Designing a nanobody against a Tessaracoccus HPt domain

The target is an HPt domain-containing protein from Tessaracoccus, possibly just one domain of it. The binding site lies across helices that mix hydrophobic side chains with acidic and basic ones.

Target sequence: MSTVPVLDARVLGRLGDDLGDPVLLCTFVDRYADLLQSRIARVEHALAAHDLEDWHDAALSLRTSSAMAGAAALAELVSELQETVEENPLADVAWLCNDKLSSAILELKVLAEETNARLRAFVEGVTERTSRGQSPWSPA

Starting nanobody: EVKLVESGGGLVQPGGSLRLSCAASGSIFSILAMGWYRQTPGKQRDLVADIILAGVIFYGDSVKGRFTISRDNTKNTVYLQMNSLKPEDTAVYYCYGIDLFDERYWGQGTQVTVSS

Numbering runs sequentially along each chain, not by an antibody scheme. The structures and changes in binding all come from a prediction model, not from measurement. Each mutant makes one substitution in the nanobody and is compared with the running best, initially the starting design.

Q: What does I52->L do in CDR2?

A: It is predicted to diminish binding. Isoleucine rests against the target's A67 and M68, while the leucine mutant cannot be placed with confidence. Side-chain shape may matter here, but there are no reliable contacts to confirm it.

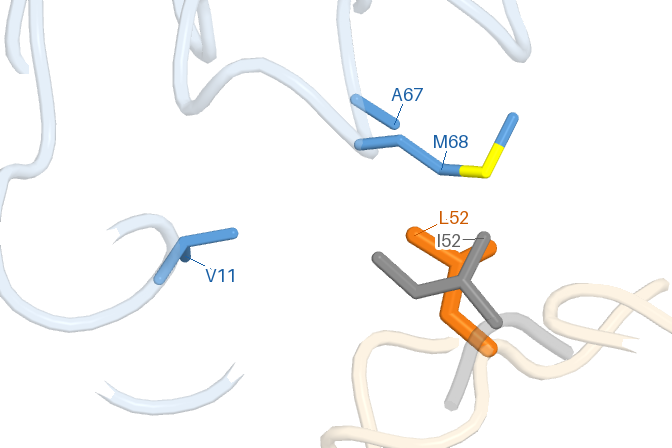
I52->L near the target's V11, A67 and M68, with the old side chain gray, the new one orange and target residues blue. These views use one predicted model apiece and draw its polar contacts as dashes; some don't hold up in repeat predictions, and the text doesn't count them.

Q: How does R104->V fare in CDR3?

A: This substitution is expected to hurt. Arginine forms a salt bridge and a backbone hydrogen bond with the target's D57 and touches S61, though it sits near the like-charged R42. Valine makes no lasting contact, and the nanobody's D102 loses its hydrogen bond to the target's S61.

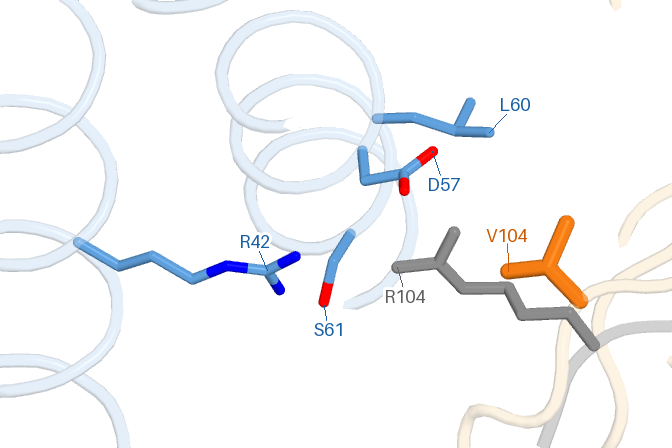
R104->V with the target's R42, D57, L60 and S61.

Q: What about A54->M in CDR2?

A: Predicted binding is about the same. Alanine touches the target's V11 and makes a backbone hydrogen bond with R14. Methionine keeps both and adds side-chain contact with R14 and L15, to no clear benefit.

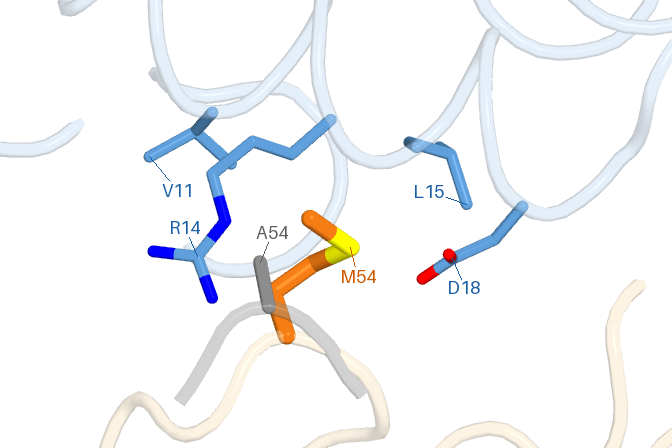
A54->M beside the target's V11, R14, L15 and D18.

Q: And A54->T?

A: It is expected neither to help nor to hurt. Threonine stays against the target's V11 but loses the backbone bond with R14, which suggests that bond is dispensable.

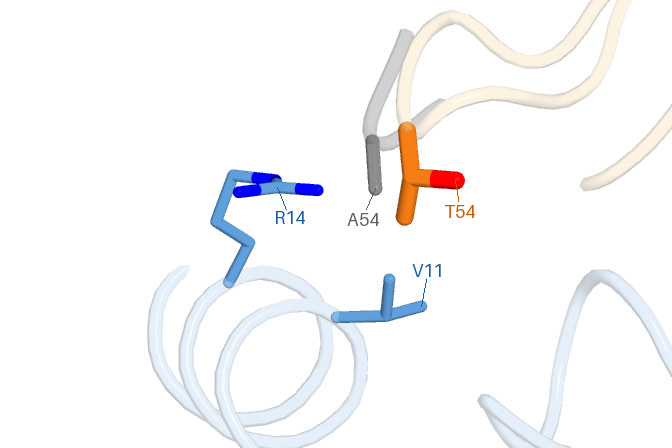
A54->T beside the target's V11 and R14.

Q: What happens with F58->L in CDR2?

A: Leucine is predicted to destabilize the complex. The phenylalanine ring spans the target's R63 and S79, whereas leucine reaches only R63. In CDR3, I98 and R104 also lose contact with the target's L60 and S61, respectively, so the cost may extend beyond one loop.

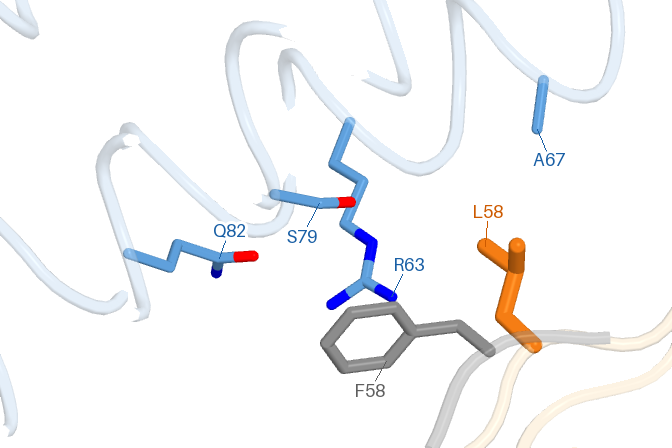
F58->L among the target's R63, A67, S79 and Q82.

Q: What does R104->N do?

A: It is predicted to diminish binding. Asparagine gives up arginine's contacts with the target's D57 and S61 and finds no consistent partner. Like valine, it may be too short.

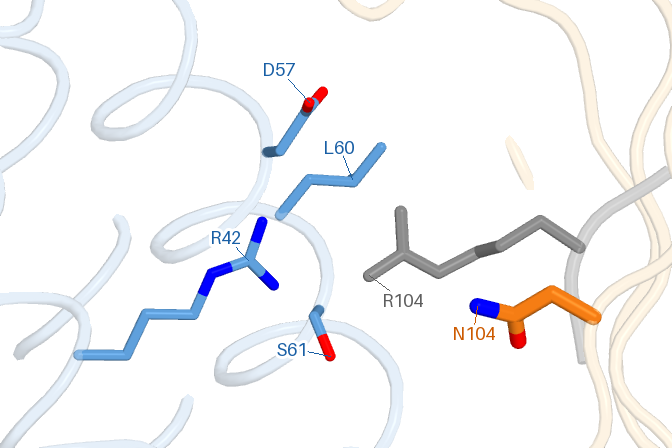
R104->N with the target's R42, D57, L60 and S61.

Q: How about R104->Q?

A: Little change in binding is predicted. Glutamine only grazes the target's D57, L60 and S61, but removes the positive charge near R42. The nanobody's Y37 and Y96 gain hydrogen bonds to the target's Q82 and R63, respectively. Evidently the design can manage without the salt bridge.

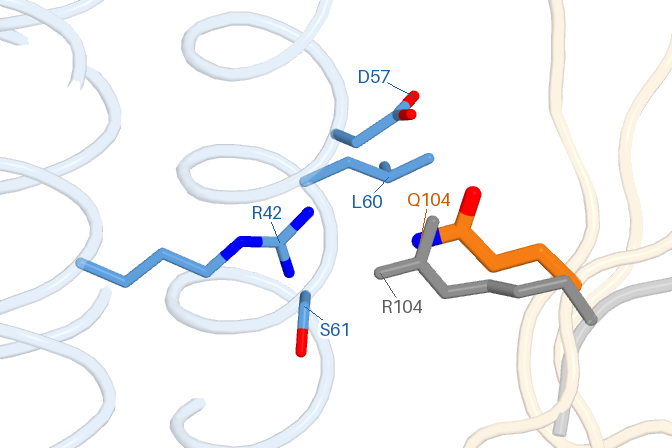
R104->Q with the target's R42, D57, L60 and S61.

Q: What is the effect of F58->Y?

A: The complex is predicted to be about as stable as before. Tyrosine preserves the ring's contacts with the target's R63 and S79, and its hydroxyl finds no new bond.

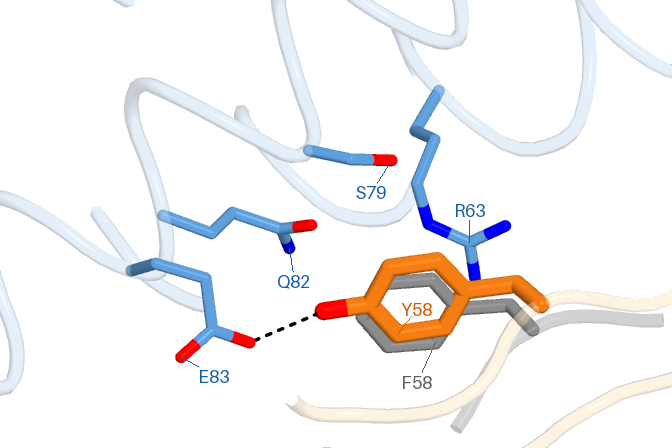
F58->Y among the target's R63, S79, Q82 and E83.

Q: How does A54->S fare?

A: It is expected to make little difference. Serine retains the backbone bond with the target's R14 and loses touch with V11, so that contact also seems optional.

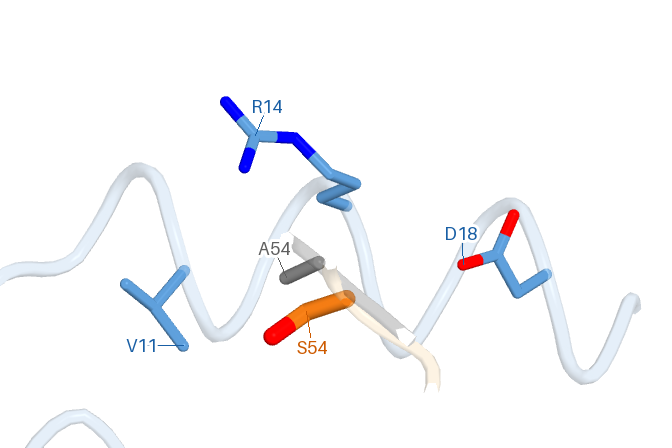
A54->S beside the target's V11, R14 and D18.

Q: What about F29->Y in CDR1?

A: Predicted binding hardly moves. Phenylalanine has no regular contact with the target, and tyrosine merely brushes its L19, as befits a position at the edge of the interface.

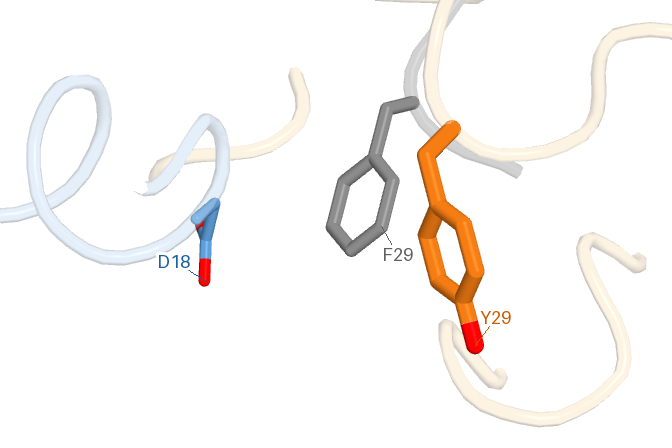
F29->Y near the target's D18.

Q: What does R104->H do?

A: Histidine is predicted to boost binding. It trades arginine's bonds with the target's D57 for packing against L60 and a hydrogen bond to S61. Being mostly neutral, it probably eases repulsion from R42 while holding the surface in a way valine, asparagine and glutamine do not. H104 is carried forward in the running best.

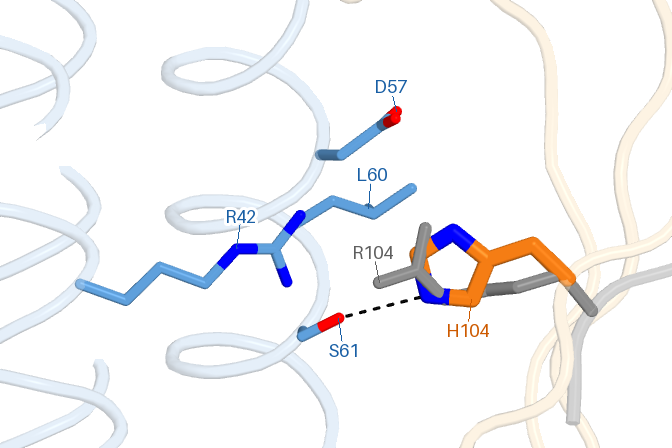
R104->H with the target's R42, D57, L60 and S61.

Q: What happens with A54->V?

A: No real change in binding is predicted. In the running best, alanine contributes only its backbone bond with the target's R14. Valine replaces this with side-chain contacts to V11 and R14, apparently an even exchange.

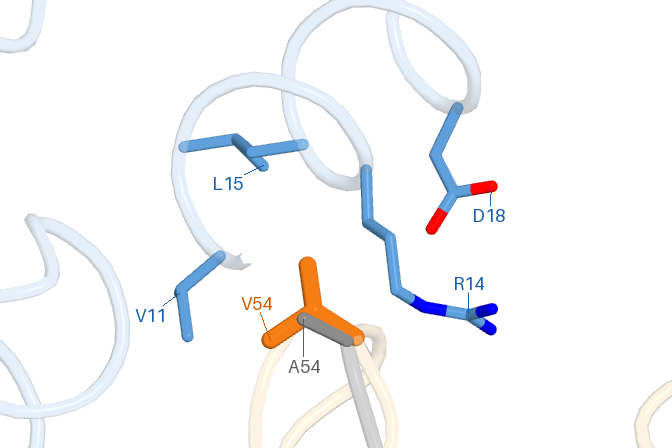
A54->V beside the target's V11, R14, L15 and D18.

Q: How does I98->Y fare in CDR3?

A: It is predicted to destabilize the complex severely. Isoleucine sits against the target's L60 and T64, but tyrosine leaves L60 and lies along T64, S65 and M68. The nanobody's H104 loses its hydrogen bond to the target's S61, and framework R45 loses contact with the target's H56. The bulky ring probably disturbs the fit of the surrounding interface.

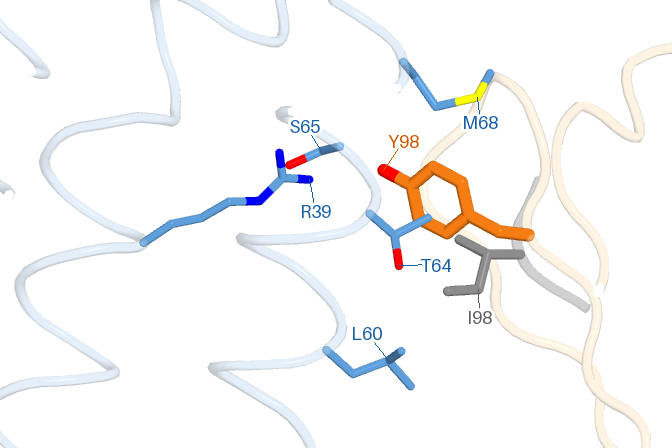
I98->Y among the target's R39, L60, T64, S65 and M68.

Q: What about F58->Q?

A: This mutant is expected to hurt binding. Phenylalanine now touches the target's R63, A67, A75 and S79. Glutamine keeps only R63, and a new hydrogen bond there does not appear to compensate. The nanobody's H104 also loses its bond to the target's S61.

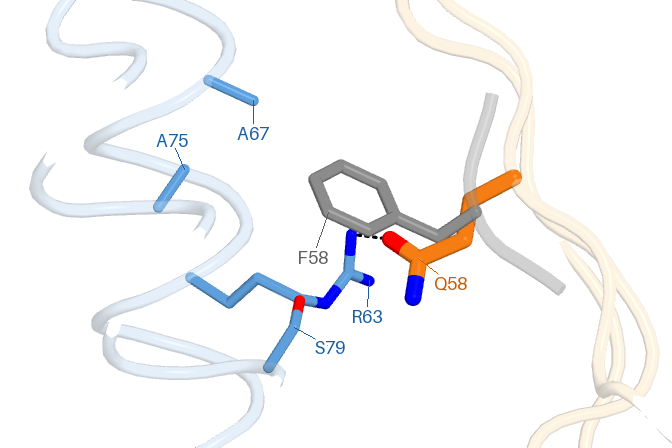
F58->Q among the target's R63, A67, A75 and S79.

Q: What is the effect of L53->K in CDR2?

A: A boost in binding is predicted. Both side chains lie against the target's D18, so the contacts alone do not explain it. A positive charge plausibly suits that acidic neighbor, although no salt bridge appears in this mutant. K53 joins H104 in the running best.

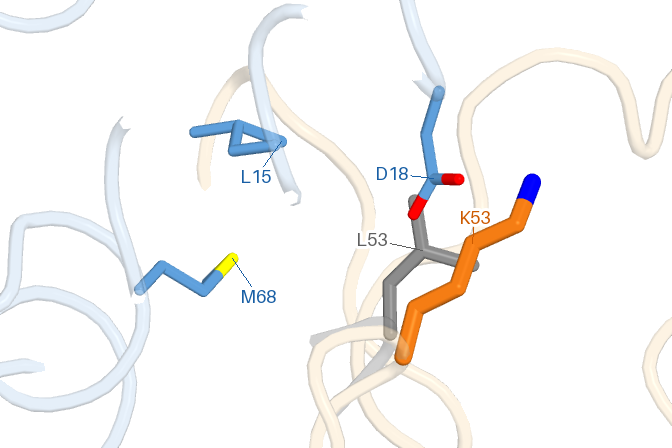
L53->K near the target's L15, D18 and M68.

Q: What does A54->V do alongside K53?

A: It is expected to leave binding much as it is. Valine keeps the backbone bond with the target's R14 and adds packing against R14 and L15. The nanobody's K53 also forms a salt bridge with the target's D18, yet these additions bring no clear gain, and alanine stays.

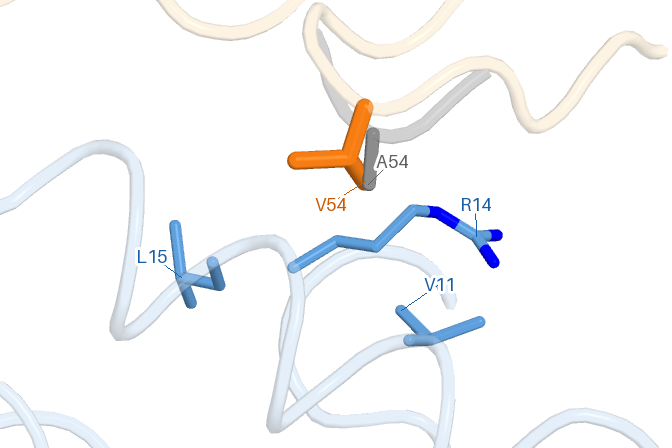
A54->V beside the target's V11, R14 and L15.

Q: How about F58->T?

A: The predicted stability of the complex is roughly unchanged. Like glutamine, threonine hydrogen-bonds to the target's R63 and gives up A67, A75 and S79. Here, though, the nanobody's R45, V56 and H104 gain contacts with the target's E53, V11 and D57, respectively, which may offset the missing ring. Phenylalanine stays.

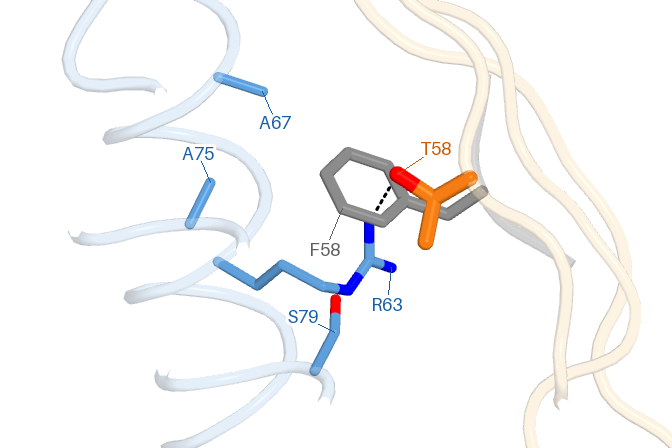
F58->T among the target's R63, A67, A75 and S79.

Q: What happens with L32->Q in CDR1?

A: Glutamine is predicted to stabilize the complex. Leucine touches the target's L15 and M68, while glutamine keeps M68 and hydrogen-bonds to D18. The nanobody's L100 picks up the contact with L15, and its K53 and R45 form salt bridges with the target's D18 and E53, respectively. An amide seems well suited to this border between greasy and acidic surface, and Q32 is kept.

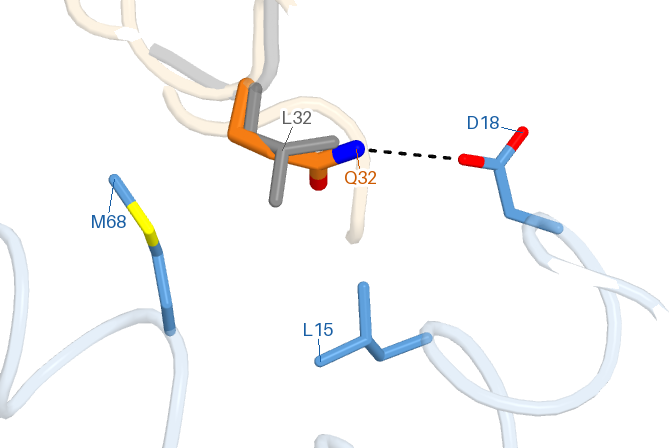
L32->Q near the target's L15, D18 and M68.

The best design overall combines L32->Q, L53->K and R104->H. It has a confidently modelled interface and is predicted to bind far better than the starting nanobody.

Final nanobody: EVKLVESGGGLVQPGGSLRLSCAASGSIFSIQAMGWYRQTPGKQRDLVADIIKAGVIFYGDSVKGRFTISRDNTKNTVYLQMNSLKPEDTAVYYCYGIDLFDEHYWGQGTQVTVSS

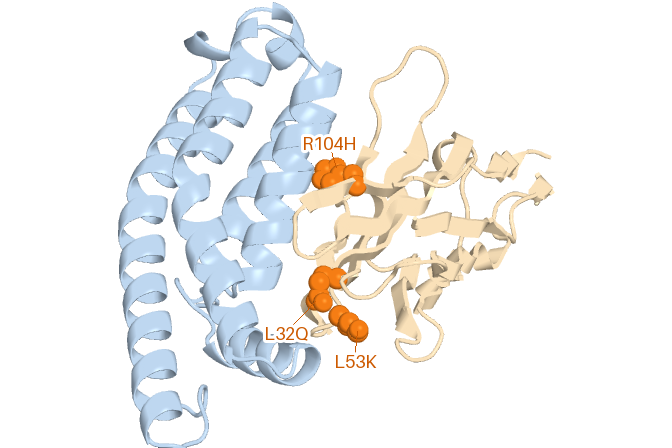
The final complex, with the target pale blue, the nanobody pale orange and the side chains that differ from the start as orange spheres.

So what does this target want? The predictions favor a hydrophobic center with well-matched polar partners around it. The nanobody's I52 covers the target's A67 and M68, and its I98 covers L60, T64 and M68. Both are best left as isoleucine on this evidence: leucine at 52 is expected to hurt, and tyrosine at 98 to hurt badly. The nanobody's L100 fills the patch formed by the target's L15, L19, L24 and F28, and its D50, D102 and R45 form salt bridges with the target's R63, R39 and E53, respectively, though these positions are untested.

Around the target's D18, the predictions favor glutamine at nanobody position 32 and lysine at 53 over leucines. At 104 they favor histidine, which engages the target's L60 and S61, and disfavor valine and asparagine, which lose contact. At 58 an aromatic ring against the target's R63 is a dependable choice and threonine is tolerated, but leucine and glutamine are best avoided. Position 54 accepts every residue tried and 29 accepts tyrosine, with no predicted gain from extra contact at either.